User: The target is the ArnR1-like winged helix-turn-helix domain-containing protein from Candidatus Bathyarchaeota archaeon.

Target sequence: MVLSRRRSRLELVLGVLRAVRDGVDRPTRVMYAVNLSWRPTQGILGGLVERGLLERFMVEGGKRSRVKYGLTEKGLGVLRYFEGAEALLDTELPTQN

Starting nanobody: QVQLQESGGGLVQPGGSLRLSCAASGRTSNIKSMSWFRQAPGKEREFVATAFLSSGSIFYADSVQGRFTVSRDNAKNTVYLQMNSLKPEDTAVYYCAIHQEVGRGFILQYWGQGTQVTVSS

Advisor: All structures and effects on binding here are computed predictions, with nothing measured experimentally.

User: The first trial is p.Ile107Val + p.Tyr110Ile, numbering sequentially along each chain. In the binder's CDR3, Ile107 rests against target Glu55 and Phe57 and shares a backbone hydrogen bond with Met58, while Tyr110 contacts target Glu60. Is the pair affinity-enhancing, affinity-reducing or affinity-neutral?

Advisor: Affinity-neutral, as predicted, so the starting design remains the baseline. Both replacements keep those contacts, suggesting that smaller branched side chains suffice here.

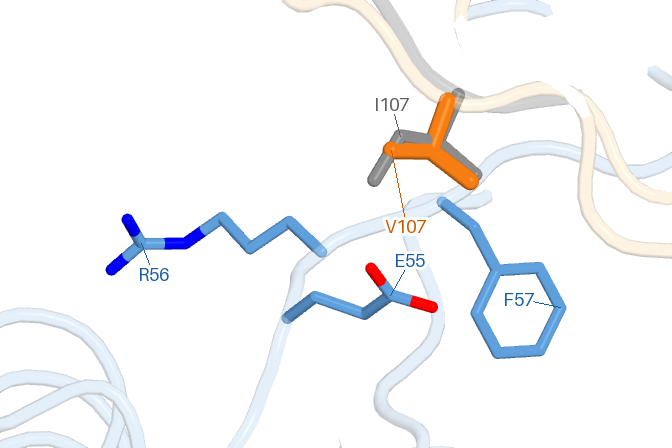
The p.Ile107Val substitution beside target Glu55, Arg56 and Phe57, with the old side chain gray, the new one orange and the target blue. The close-ups each come from a single predicted structure, whose polar contacts are dashed; the description keeps to bonds found in a majority of the models.

User: What consequence does p.Phe59Arg + p.Gln109Leu have? Phe59 in CDR2 lies against target Glu73, Leu76, Gly77 and Arg80. Gln109 in CDR3 contacts target Phe57 and Val59 and hydrogen-bonds, backbone to backbone, with Met58 and Glu60.

Advisor: Predicted binding becomes much weaker, and the binder cannot be placed reliably. Arginine may be unwelcome near target Arg80, or leucine may disturb the backbone pairing.

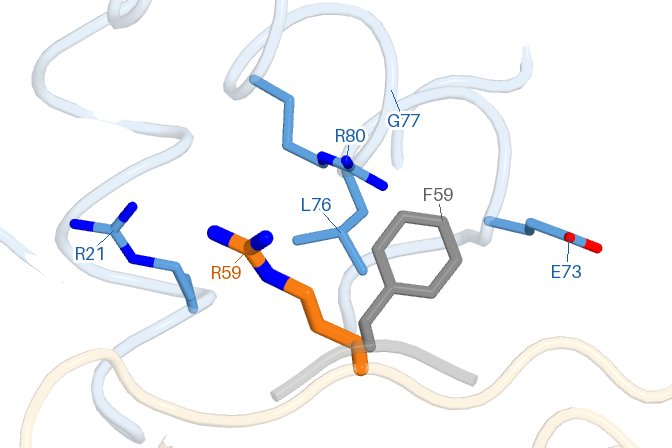
The p.Phe59Arg substitution with target Arg21, Glu73, Leu76, Gly77 and Arg80.

User: What does p.Ile107Trp + p.Tyr110Lys do to affinity? These replace the residues touching target Glu55 and Phe57, and Glu60, respectively.

Advisor: It lowers predicted affinity. Trp107 keeps the old contacts and Lys110 forms a salt bridge with target Glu60, but binder His99 loses its hydrogen bond to target Glu55. The bulky indole may crowd that neighbourhood.

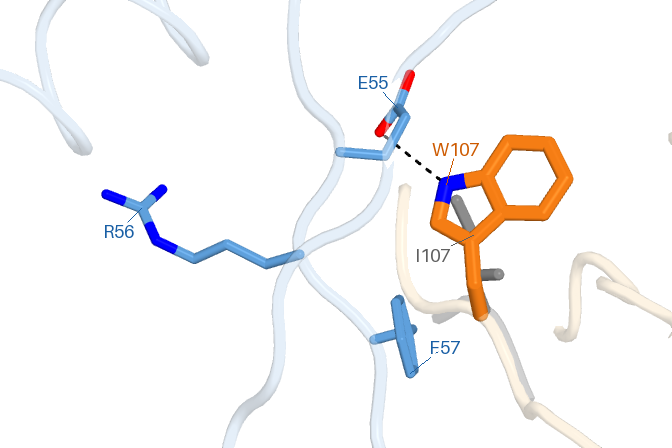
The p.Ile107Trp substitution with target Glu55, Arg56 and Phe57.

User: Is the binder improved by p.Ile107Met + p.Gln109Leu? Both original residues touch target Phe57 and pair with the Met58 backbone.

Advisor: It appears not; modelled binding worsens sharply, with no dependable arrangement of the complex. Leu109 has now appeared in two such variants, which casts suspicion on it without clearing methionine.

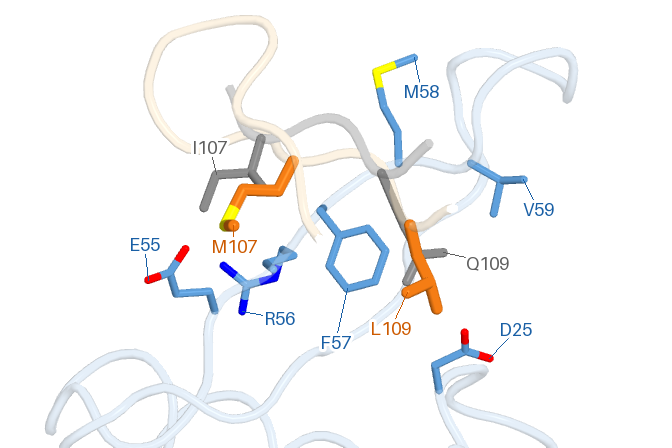
The p.Ile107Met + p.Gln109Leu substitutions near target Glu55, Phe57, Met58 and Val59.

User: Is binding worse or better with p.Ile107Phe + p.Gln109Asn, at the same two positions along the target's strand?

Advisor: Far worse in the prediction, which leaves the binder's position uncertain. Asparagine keeps glutamine's amide but shortens its reach, while phenylalanine adds bulk. Either could upset the fit around target Phe57.

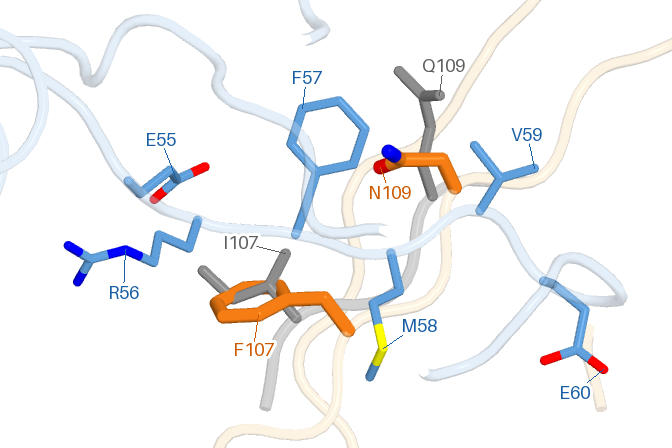
The p.Ile107Phe + p.Gln109Asn variant laid onto the baseline pose, along target Glu55 to Glu60.

User: Ser57 in CDR2 touches and hydrogen-bonds to target Glu73, and Tyr110 meets target Glu60. With p.Ser57Asn + p.Tyr110Pro, would the complex be more or less stable?

Advisor: Much less stable, by prediction, and no convincing pose emerges. Proline restricts the backbone right beside Gln109 and might distort its pairing with the target, though asparagine could also contribute.

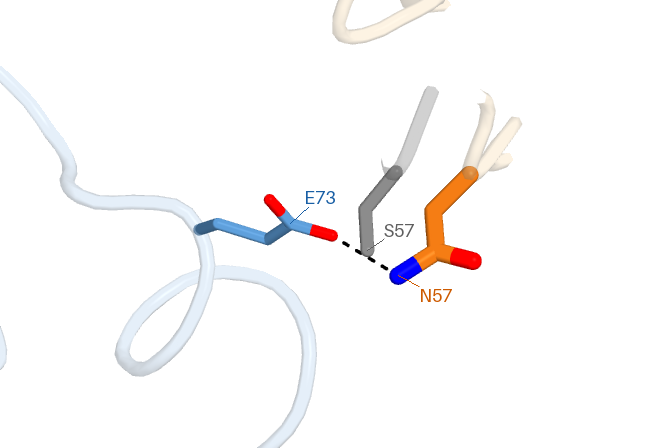
The p.Ser57Asn substitution beside target Glu73.

User: How would you categorise p.Ser57Gly + p.Leu108Met? Ser57 bonds to target Glu73, and Leu108 in CDR3 leans on target Met58.

Advisor: Affinity-neutral in the model, so the baseline stands. Gly57 only grazes Glu73, while Met108 extends across target Met58, Val59 and Glu60. The serine's hydrogen bond may be dispensable, or methionine may offset its loss.

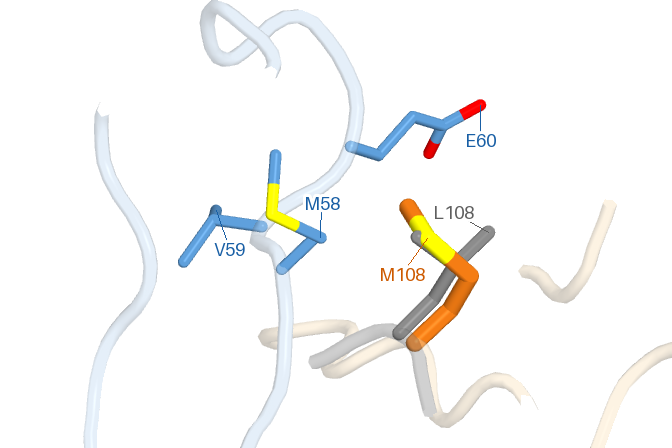
The p.Leu108Met substitution with target Met58, Val59 and Glu60.

User: What follows from p.Ser55Arg + p.Ile107Arg? Ser55 in CDR2 hydrogen-bonds to target Glu73, and Ile107 sits against target Glu55 and Phe57.

Advisor: Binding is predicted to become far weaker. Arg55 hardly reaches Glu73. Arg107 forms a salt bridge with target Glu55 but loses Phe57, and binder Lys32 and His99 both lose their links to that glutamate. The new charge seems to displace existing partners while sacrificing hydrophobic contact.

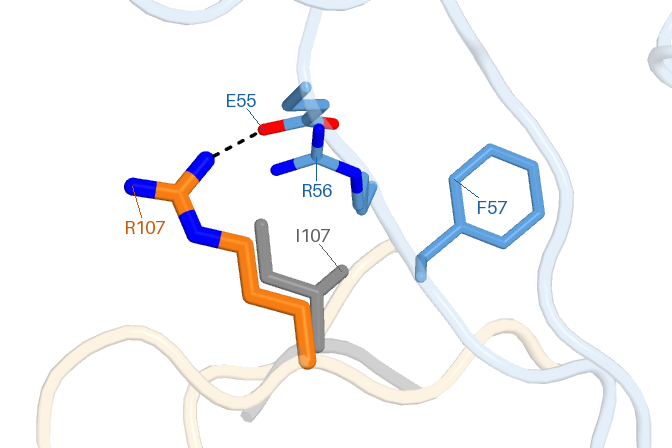
The p.Ile107Arg substitution with target Glu55, Arg56 and Phe57.

User: What does p.Phe59Ile + p.Tyr110Val do to affinity? Phe59 covers the target helix from Glu73 to Arg80, and Tyr110 touches target Glu60.

Advisor: Nothing meaningful; predicted affinity holds steady and the baseline is unchanged. Ile59 contacts target Arg21 and Leu76, while Val110 keeps Glu60. Neither position seems to need an aromatic ring.

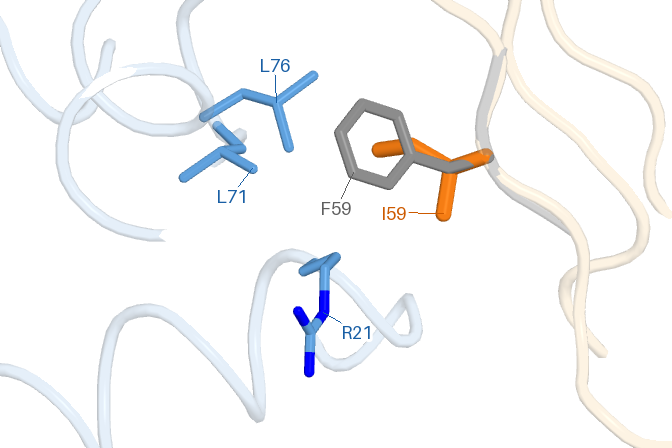
The p.Phe59Ile substitution near target Arg21, Leu71 and Leu76, with the old binder laid onto the new pose.

User: Is the binder improved by p.Ser55Asn + p.Gln109Ile? Ser55 bonds to target Glu73, and Gln109 lies along target Phe57 to Glu60.

Advisor: It appears not; predicted binding deteriorates greatly, and the docking is unreliable. Every Gln109 replacement so far has gone this way, suggesting that its side chain matters, although each came with another substitution.

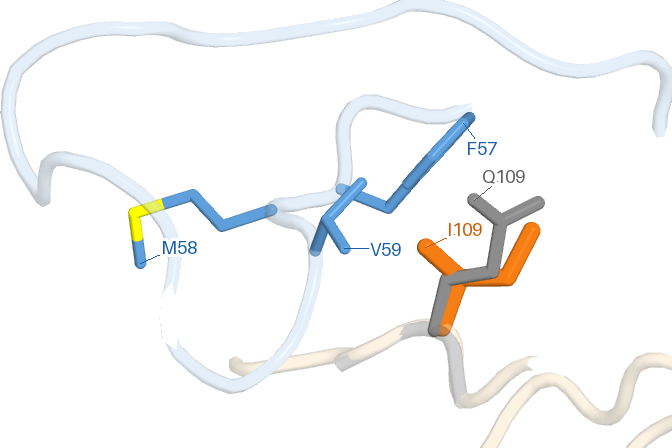
The p.Gln109Ile substitution laid onto the baseline pose, with target Phe57, Met58 and Val59.

User: Is binding worse or better with p.Phe52Arg + p.Ser55Tyr? Phe52 in CDR2 nestles against target Thr72, Glu73 and Leu76, beside Ser55's bond to Glu73.

Advisor: Much worse, according to the model, which settles on no trustworthy complex. Arginine puts a charge against a partly hydrophobic patch, and tyrosine may be too large for serine's place.

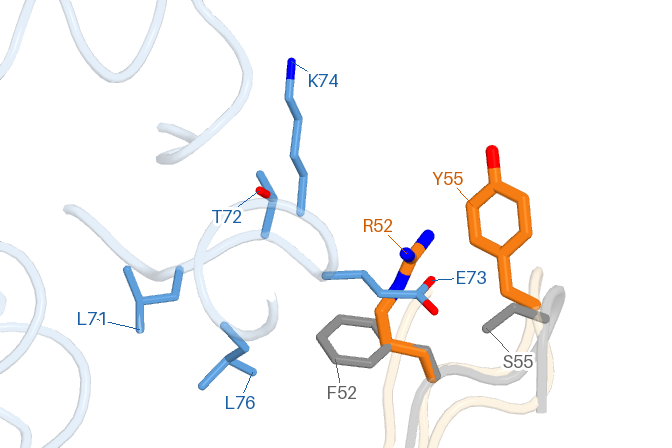
The p.Phe52Arg + p.Ser55Tyr variant laid onto the baseline pose, near target Thr72, Glu73 and Leu76.

User: His99 in CDR3 hydrogen-bonds to target Glu55 and touches Phe57, while Leu108 contacts target Met58. Would p.His99Arg + p.Leu108Ile make the complex more or less stable?

Advisor: More stable, as modelled, and this becomes the baseline. Arg99 forms a salt bridge with target Glu55, contacts Phe57 and Gly70, and hydrogen-bonds to the Leu71 backbone. Ile108 touches target Glu60 instead of Met58. Arginine's reach and charge plausibly help, though its contribution is not isolated.

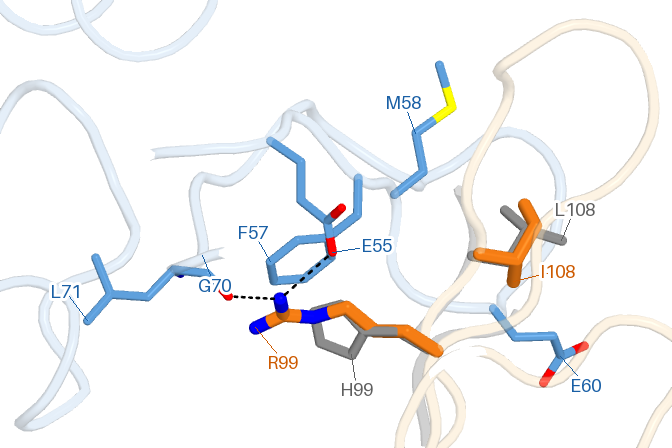
The p.His99Arg + p.Leu108Ile substitutions with target Glu55, Phe57, Met58, Glu60, Gly70 and Leu71.

User: Which category fits p.Ser54Lys + p.Ser57Asp? In CDR2, Ser54 has no consistent target contact, and Ser57 hydrogen-bonds to target Glu73.

Advisor: Affinity-enhancing, by prediction, and both carry into the baseline. Lys54 only brushes target Glu73, as Asp57 does Leu76 and Arg80. Binder Phe52 gains target Leu71, and the backbones of binder Ser55 and Ile58 bond to target Glu73 and Arg80, respectively, while Phe59 loses several helix contacts. The loop may be settling differently, with each new charge near an opposite one.

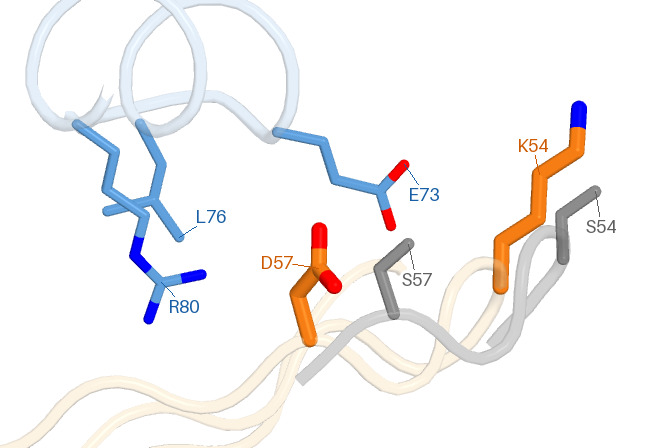
The p.Ser54Lys + p.Ser57Asp substitutions with target Glu73, Leu76 and Arg80.

User: What consequence does p.Ser55Asn + p.Ile107Leu have? Ser55 now bonds to target Glu73 through both side chain and backbone, and Ile107 still meets target Glu55, Phe57 and Met58.

Advisor: Computed binding becomes weaker. Leu107 preserves those contacts, and Asn55 still bonds to Glu73, though no longer through its backbone. Binder Phe52 loses target Leu71, and binder Asp57 ends up near the like-charged Glu73. A small shift of CDR2 could be responsible.

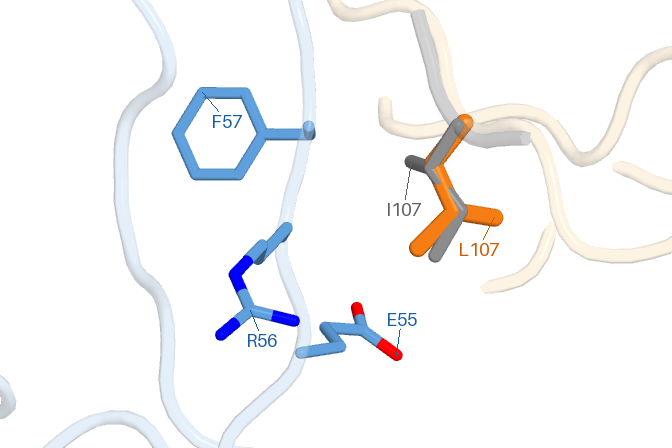
The p.Ile107Leu substitution with target Glu55, Arg56 and Phe57.

User: What does p.Phe52Leu + p.Arg99Tyr do to affinity? Phe52 contacts target Leu71, Thr72, Glu73 and Leu76. Arg99 bridges to target Glu55 and touches Phe57 and Gly70.

Advisor: It lowers predicted affinity steeply, leaving the binding mode unresolved. Tyrosine cannot make the salt bridge, and leucine lacks the ring's broad face, so two anchors may weaken together.

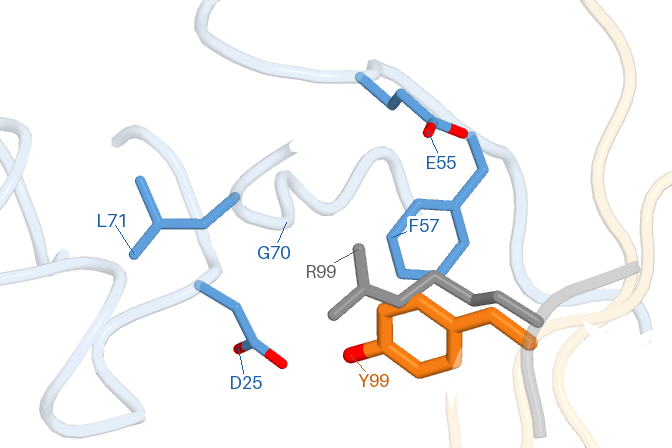
The p.Arg99Tyr substitution with target Asp25, Glu55, Phe57, Gly70 and Leu71.

User: Is the binder improved by p.Leu53Trp + p.Ile58Thr? In CDR2, Leu53 scarcely meets target Glu73, and the Ile58 backbone bonds to target Arg80.

Advisor: It appears so in the prediction, and both join the baseline. Trp53 makes no lasting target contact, and Thr58 keeps the backbone bond. Framework Phe47 gains target Gly23, but binder Lys32's salt bridge, Ser55's backbone bond and Arg99's contact with target Gly70 disappear. These contacts do not explain the gain.

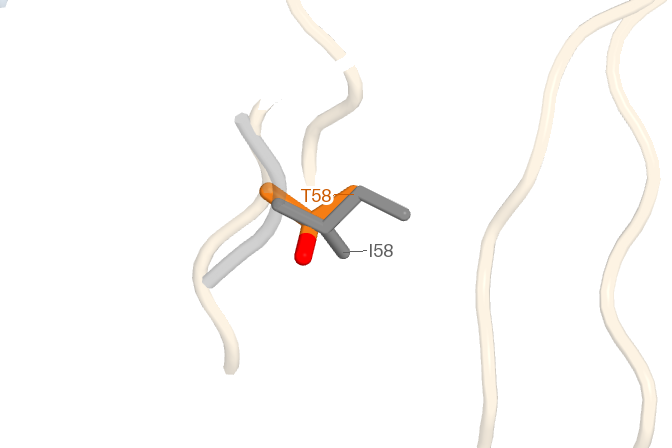
The p.Ile58Thr substitution, with no target residue close enough to be drawn.

User: Is binding worse or better with p.Phe52Asn + p.Ile108Met? Phe52 still sits on the target's Leu71 to Leu76 patch, and Ile108 touches target Glu60.

Advisor: Far worse, as computed. Asn52 hydrogen-bonds to target Glu73 but gives up Leu71, Thr72 and Leu76, while Met108 spans target Met58 to Glu60. Binder Asp57 also loses the salt bridge it makes with target Arg80 in the baseline. Met108 was tolerated earlier, so the missing ring is the likelier cause.

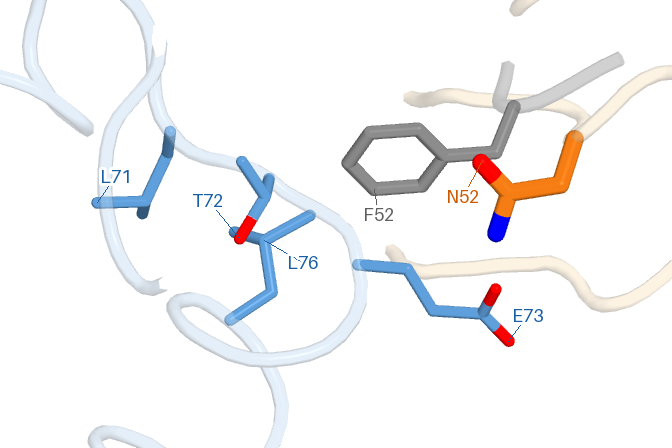
The p.Phe52Asn substitution with target Leu71, Thr72, Glu73 and Leu76.

User: Which design comes out best overall?

Advisor: The one carrying p.Leu53Trp + p.Ser54Lys + p.Ser57Asp + p.Ile58Thr + p.His99Arg + p.Leu108Ile. It is predicted to bind far better than the start, with a confidently modelled interface.

Its sequence: QVQLQESGGGLVQPGGSLRLSCAASGRTSNIKSMSWFRQAPGKEREFVATAFWKSGDTFYADSVQGRFTVSRDNAKNTVYLQMNSLKPEDTAVYYCAIRQEVGRGFIIQYWGQGTQVTVSS

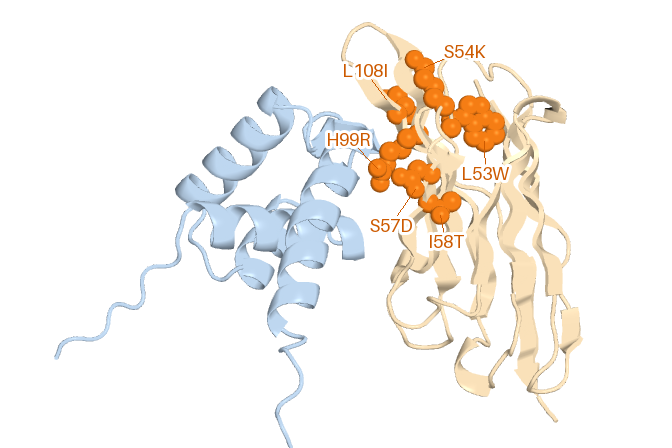
The whole final complex, with the target pale blue, the binder pale orange and side chains that differ from the start as orange spheres.

User: What does this target want from a binder?

Advisor: Along the target's strand, the predictions favor CDR3 backbone pairing with Met58 and Glu60, supported by Gln109 and a compact branched residue, isoleucine or valine, at 107. They favor arginine at 99 to bridge to target Glu55 and lie against Phe57. Binder positions 108 and 110 accept several hydrophobic side chains.

At the target's helix, they favor aromatic Phe52 against Leu71 to Leu76, small Ser55 bonding to Glu73, a hydrophobic residue at 59, and Asp57 with the Thr58 backbone facing Arg80. In the framework, Glu44 pairs with target Arg29, and Phe47 contacts target Asp22 and Gly23, though neither was varied.

The predictions argue against replacing Phe52, Ser55 or Gln109, against bulk or charge at 107, and against arginine at 59 or proline at 110. All these substitutions came in pairs, so individual blame remains an inference. A new salt bridge or hydrogen bond is not enough for a predicted gain when it comes at the cost of existing contacts.